Substitutions in a nanobody against acyl carrier protein

The target is acyl carrier protein from Bacillota: MVLEKVIELLAEYKECDSSEIKADSTFDELELDSLDTVDLLMSFEDEFNVQLEMSEEIKTVADIVAVIEKQLA

The starting nanobody, numbered sequentially rather than by an antibody scheme: QVQLVESGGGLVQAGGSLRLSCTASGYIDNIHLMAWYRQAPGKERELVAAIRSDGSTYYADSVKGRFTISRDNTKNTVSLQMDSLKPEDTAVYYCNALQLGRLFSGRRSFWGQGTQVTVSS

Here is the predicted structure of the unmutated complex.
């Protein structure tokens, strides 16, 4: 599932327990700055073999999952 | 502590080219990701391109095919070759670098002071 894999990658990046990350978690709440977000986006592109674009509208874990799912459809 | 210095900005006619350069100095170990951002008057700062130490890249859709990011790890320099410039590319361009530590809490992010690019019609 895309959500579960995204949470796994975020937990690995943050070096934290995946239970600390929820679909409604914001990148600000996860203490991810602009370059952390870019690095993660590049990792998501690699993992799912998709092209993603940075957007101000992507604020939560669920937002990036929706974008990824759209590209896979 | 890392210092980033940009150069290469200026005034250019639409359709022209510029090459930006950004050199990291100071304690430059483990600079993982370097990027260019830009901010036009009245707009939010936006990512233009990024490059990892392993050479993998990202480009914003608005610049794909026109801009090329590259990196010299021996000089800790990132460059942005900007071709087919348009008036909407007019902005202050900022260099940004992510330095890794042993743990996530040891990562550091650094910004340059910015360099102006102006594309006239």
């Amino acid at each position: 599932m895309v959500l579960e894999k995204v949470i796994e990658l975020l937990a690995e990046y943050k070096e934290c327990d995946s239970s600390e990350i929820k679909a409604d978690s914001t990148f600000d709440e996860l203490e991810l700055d602009s370059l952390d977000t870019v690095d993660l986006l590049m990792s998501f592109e690699d993992e799912f073999n998709v092209q993603l674009e940075m957007s101000e509208e992507i604020k939560t874990v669920a937002d990036i999952v929706a974008v990824i799912e759209k590209q896979l459809a | 502590q890392v210092q980033l210095v940009e150069s290469g900005g200026g005034l250019v006619q639409a359709g022209g080219s510029l090459r930006l350069s950004c050199t990291a100095s100071g304690y430059i170990d483990n600079i993982h990701l370097m990027a260019w951002y830009r901010q036009a008057p009245g707009k939010e700062r936006e990512l233009v391109a990024a490059i990892r130490s392993d050479g993998s890249t990202y480009y914003a859709d608005s610049v794909k095919g026109r801009f090329t990011i590259s990196r010299d790890n021996t000089k800790n320099t990132v460059s942005l070759q900007m071709d087919s410039l348009k008036p909407e590319d007019t902005a202050v361009y900022y260099c940004n670098a992510l330095q890794l530590g042993r743990l996530f809490s040891g990562r550091r992010s650094f910004w340059g002071q910015g360099t102006q690019v102006t594309v006239s019609s």

Nothing here is measured in an assay; all structures and effects on binding are a model's predictions.

What happens with p.Phe104Val in the nanobody's CDR3 loop? In the starting design, our first reference, Phe104 rests against target Tyr13, Lys14 and Leu32, and its backbone hydrogen-bonds to target Glu15.

Prediction: The calculation disfavors the substitution, so the reference stays. Val104 touches only Glu15. Valine probably lacks the reach to cover the patch beneath the aromatic ring.

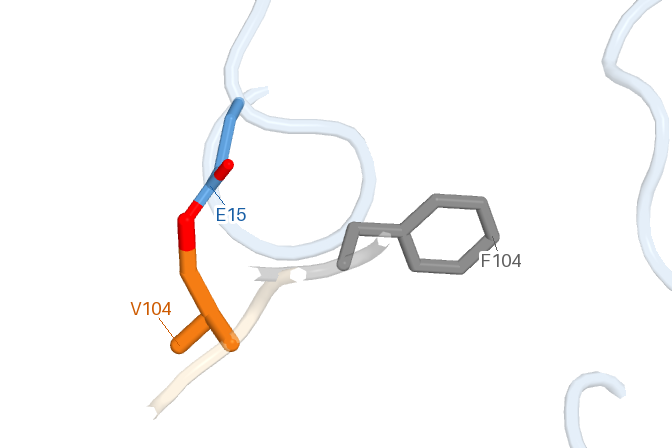
The p.Phe104Val site beside target Glu15, with the old side chain gray, the new one orange and target residues blue. In every panel, a dashed line is a polar contact in that particular model; some don't hold up in repeat predictions, and the text doesn't count them.

How does p.Arg52Lys fare in CDR2? Arg52 forms salt bridges with target Asp39 and Asp46, lies against Met42, and hydrogen-bonds to Ser43 and the Asp39 backbone.

Prediction: Predicted affinity is lower. Lys52 keeps the Asp39 bridge and the Met42 contact, but loses Asp46 and both hydrogen bonds. The charge is unchanged, so the likely difference is arginine's broad guanidinium group, which can serve several partners at once.

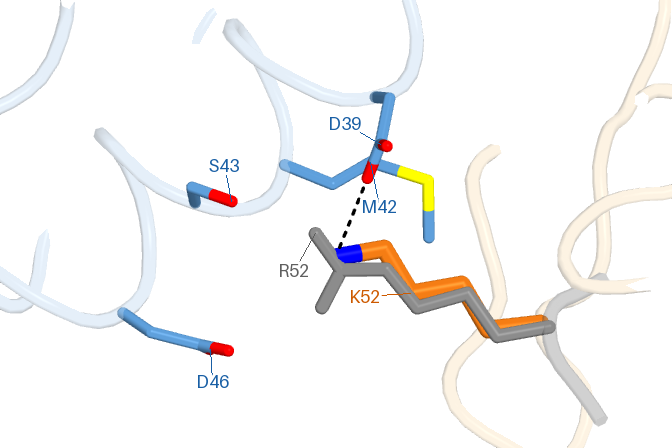
The p.Arg52Lys site with target Asp39, Met42, Ser43 and Asp46.

In CDR1, Leu33 nestles against target Leu35, Val38 and Asp39. What would you expect from p.Leu33Phe?

Prediction: It is strongly disfavored by the calculation. The model cannot place the nanobody reliably, so there are no new contacts to read. A rigid ring may be too bulky for the space leucine fills.

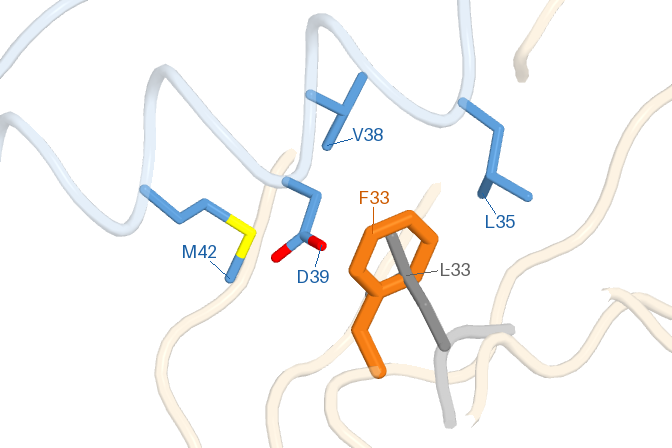
The p.Leu33Phe site with target Leu35, Val38, Asp39 and Met42.

Back in CDR3, Arg107 leans on target Tyr13, hydrogen-bonds to it, and forms salt bridges with Asp36 and Asp39. What does p.Arg107Tyr do?

Prediction: Predicted affinity is far lower, and no trustworthy arrangement of the complex emerges. Neutral tyrosine cannot form salt bridges, a plausible cost beside this acidic helix.

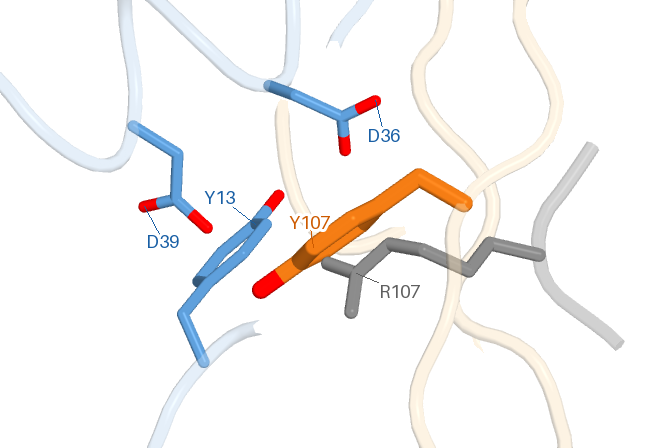
The p.Arg107Tyr variant overlaid on the reference, with target Tyr13, Asp36 and Asp39.

Ser56 in CDR2 only grazes target Met42. What comes of lengthening it with p.Ser56Met?

Prediction: The substitution is predicted to destabilize the complex. Met56 reaches target Met42, Glu45 and Asp46, but nanobody Arg52 loses its salt bridge to Asp46. The added packing apparently does not repay the loss of that charge pair.

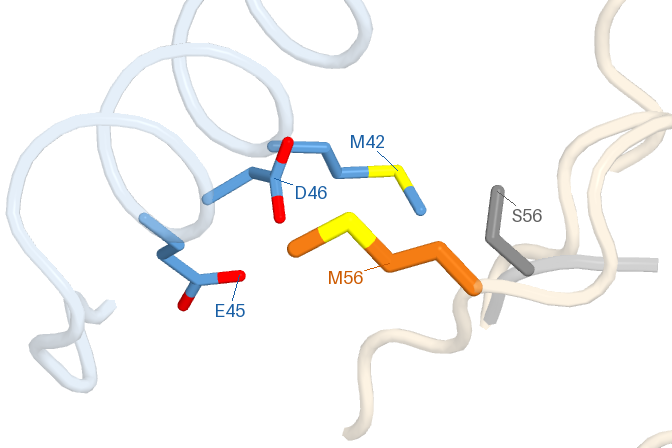
The p.Ser56Met site with target Met42, Glu45 and Asp46.

Leu103 in CDR3 makes only glancing contact with target Glu15. What if p.Leu103Gly removes its side chain?

Prediction: Predicted affinity is higher, and this variant becomes the reference. Gly103 still just brushes Glu15, while elsewhere the backbone of nanobody Asp61 gains a hydrogen bond to target Glu53. The local contacts do not explain the gain; glycine may let the loop settle more comfortably.

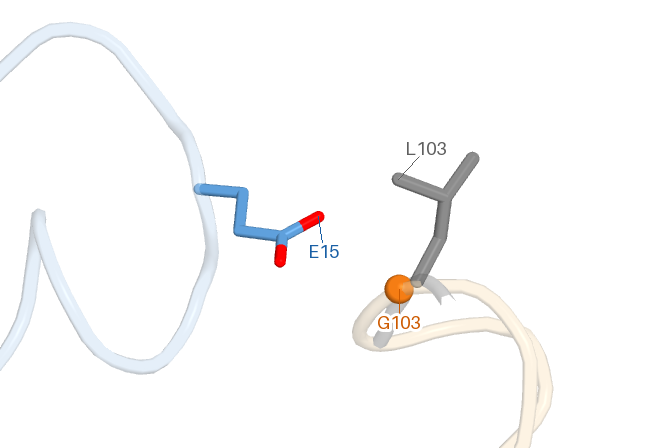
The p.Leu103Gly site beside target Glu15.

With Gly103 in place, consider Asn96, a CDR3 residue that sits against Leu35 on a target helix. Which way does p.Asn96Thr move the result?

Prediction: It is strongly favored by the calculation, and the reference now carries both Gly103 and Thr96. Thr96 also touches Leu35. Nearby, nanobody Leu98 gains contact with target Asp39, and nanobody Leu33 loses contact with target Leu35. The compact, branched threonine may fit the leucine better, although these modest shifts do not fully explain so large an effect.

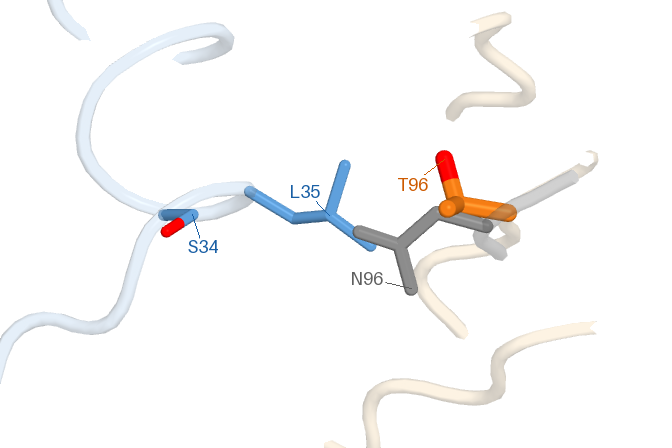
The p.Asn96Thr site with target Ser34 and Leu35.

Ala50 in CDR2 scarcely reaches target Val38 and Met42. How does the complex respond to p.Ala50Tyr?

Prediction: The substitution is predicted to destabilize it greatly, leaving no dependable binding geometry. Light contact need not mean spare room, and tyrosine probably overfills this gap.

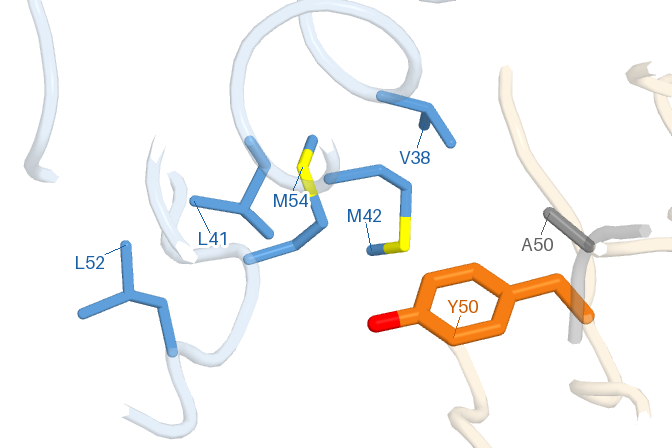
The p.Ala50Tyr site with target Val38, Leu41, Met42, Leu52 and Met54.

Thr96 in CDR3 meets the hydrophobic Leu35 of the target. What follows when p.Thr96Val swaps its hydroxyl for a methyl group?

Prediction: Predicted affinity is lower, so threonine stays. Val96 still touches Leu35, and the contacts do not account for the difference. Taken with the asparagine result, this suggests that the site prefers a small branched shape together with some polarity.

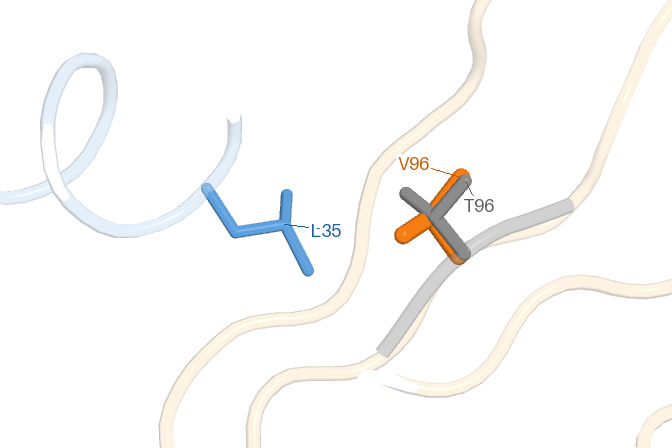
The p.Thr96Val site beside target Leu35.

In the current reference, CDR3 Arg107 retains its packing and hydrogen bond with target Tyr13 and its salt bridge to Asp39. What do you make of p.Arg107Lys?

Prediction: The calculation disfavors it. Lys107 pairs with target Asp33 and Asp36 instead, leaving Tyr13 and Asp39, and nanobody Leu98 also loses Asp39. A positive charge finds partners here, but arginine's particular reach and shape seem to matter too.

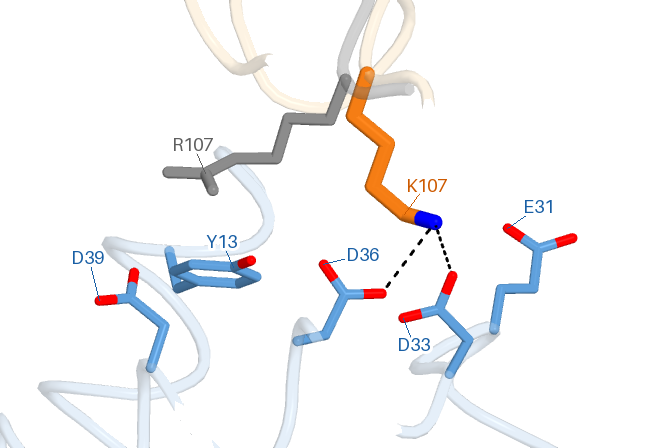
The p.Arg107Lys site with target Tyr13, Glu31, Asp33, Asp36 and Asp39.

Phe104 in CDR3 still covers target Tyr13, Lys14 and Leu32, with its backbone bonded to Glu15. How does a small polar residue compare in p.Phe104Ser?

Prediction: The complex is predicted to be less stable. Ser104 keeps only the backbone hydrogen bond. Since serine preserves that bond and still falls short, as valine does, the ring's packing is the likely missing contribution.

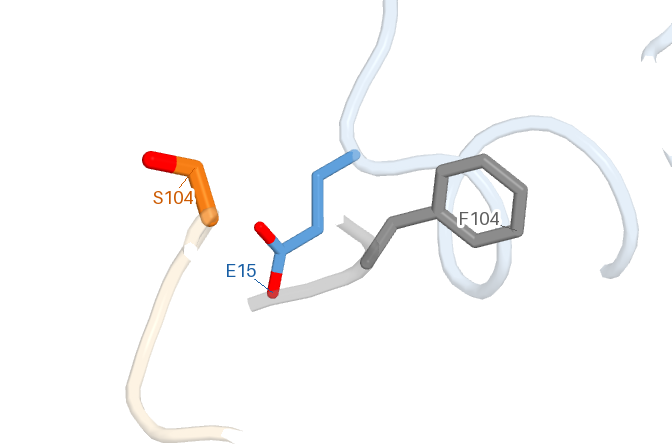
The p.Phe104Ser site beside target Glu15, with the reference overlaid on the variant.

The next trial concerns Tyr58 in CDR2, which lies on target Leu41 and Met42 and hydrogen-bonds to the Met54 backbone. What is the effect of p.Tyr58Leu?

Prediction: Predicted affinity falls. Leu58 touches Met42 and Met54 but gives up Leu41 and the hydrogen bond. In the nanobody framework, Tyr37 gains a hydrogen bond and packing with target Ser34, Asp61 trades its bond to target Glu53 for one to Ser55, and Glu44 escapes the like charge of target Glu56. These adjustments apparently cannot replace an aromatic ring bearing a hydrogen-bond donor.

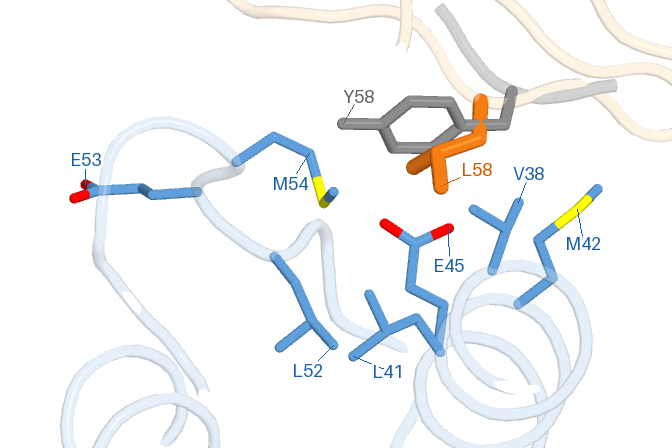
The p.Tyr58Leu site with target residues including Leu41, Met42, Glu53 and Met54.

Take the same Tyr58, against target Leu41, Met42 and the Met54 backbone. What about p.Tyr58Trp?

Prediction: Predicted affinity is about the same, and the reference keeps tyrosine. Trp58 touches target Leu41, Met42, Glu53 and Met54, and hydrogen-bonds to Glu45 and the Leu52 backbone. Another aromatic donor seems able to do the job, though its wider contacts bring no clear advantage.

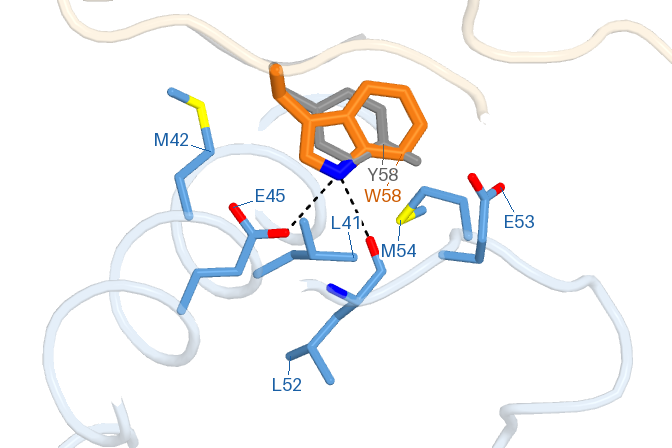
The p.Tyr58Trp site with target Leu41, Met42, Glu45, Leu52, Glu53 and Met54.

How does p.Arg107Tyr behave now that CDR3 carries Thr96 and Gly103? The arginine it replaces packs and hydrogen-bonds with target Tyr13 and pairs with Asp39.

Prediction: The calculation again strongly disfavors it. This time the contacts can be read: Tyr107 touches Tyr13, with neither the hydrogen bond nor the salt bridge. Nanobody Phe104 loses target Tyr13 and Lys14, and nanobody Asp61 loses its bond to Glu53. The disturbance appears to spread along the loop.

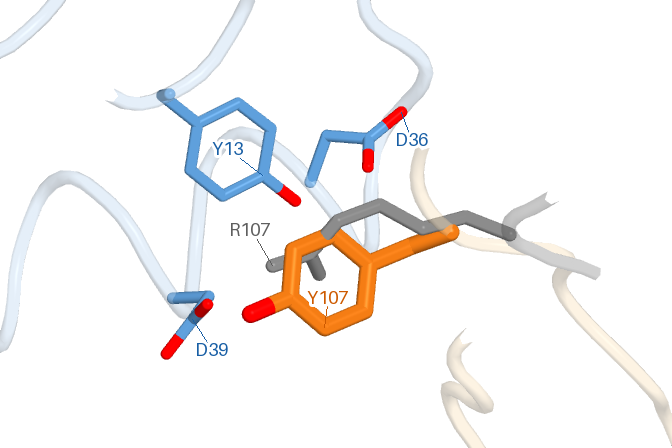
The p.Arg107Tyr site with target Tyr13, Asp36 and Asp39.

Suppose that Arg107, linking target Tyr13 and Asp39, becomes aliphatic. Where does p.Arg107Leu lead?

Prediction: Predicted affinity is much lower. Leu107 retains only packing against Tyr13, and nanobody Asp61 again loses its bond to target Glu53. Phe104 keeps its contacts in this variant, so the loss of arginine's charge and hydrogen bonding is the likelier cause shared with tyrosine. The milder penalty for lysine fits that reading.

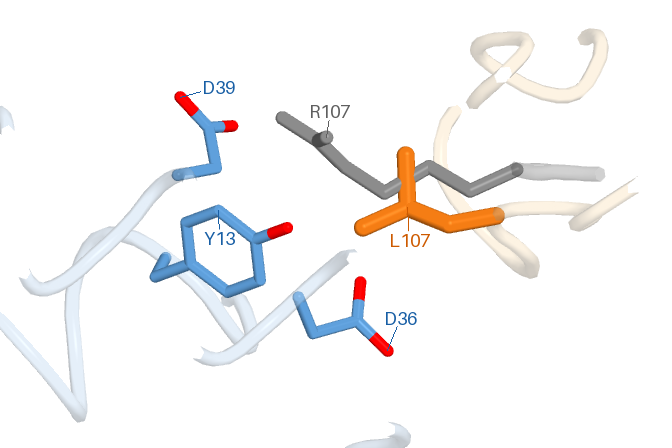
The p.Arg107Leu site with target Tyr13, Asp36 and Asp39.

Ser109 in CDR3 hydrogen-bonds to target Asp33. What does p.Ser109Ile bring?

Prediction: The substitution is predicted to destabilize the complex and is not kept. Ile109 presses against target Asp33 and Leu35 without the hydrogen bond. Nanobody Arg107 gains a salt bridge to target Asp36 but loses its hydrogen bond to Tyr13, while framework Tyr37 loses target Leu35 and framework Asp61 its bond to Glu53. The added bulk probably unsettles neighbors as well as depriving an acid of its polar partner.

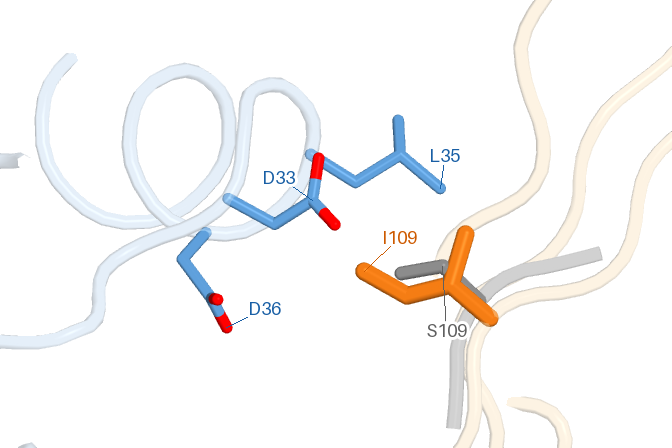
The p.Ser109Ile site with target Asp33, Leu35 and Asp36.

The best design overall carries p.Asn96Thr and p.Leu103Gly, with a confidently modelled interface and far higher predicted affinity than the start: QVQLVESGGGLVQAGGSLRLSCTASGYIDNIHLMAWYRQAPGKERELVAAIRSDGSTYYADSVKGRFTISRDNTKNTVSLQMDSLKPEDTAVYYCTALQLGRGFSGRRSFWGQGTQVTVSS

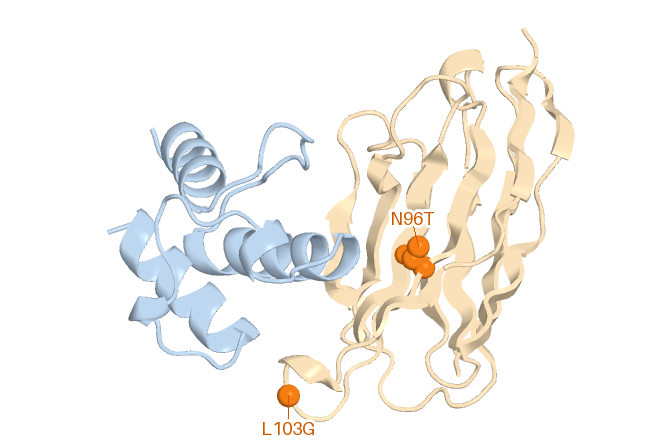
The whole final complex, with the target pale blue, the nanobody pale orange and the changed side chains as orange spheres.

What, then, does this target want from a binder? The predictions favor arginine at nanobody positions 52 and 107, where it combines salt bridges to the acidic helix around target Asp39 with hydrogen bonds that lysine does not reproduce. They favor phenylalanine at 104, over target Tyr13, Lys14 and Leu32, and an aromatic donor, tyrosine or tryptophan, at 58, over target Leu41 and Met42. Elsewhere on the nanobody they favor small residues: threonine at 96 against target Leu35, glycine at 103, and serine at 109 beside target Asp33.

The calculations argue most strongly against neutral replacements for nanobody Arg107 and against aromatic rings in place of its Leu33 or Ala50. They also discourage shrinking Phe104, and placing larger hydrophobic residues at 56 or 109, where new packing comes at the expense of existing polar contacts.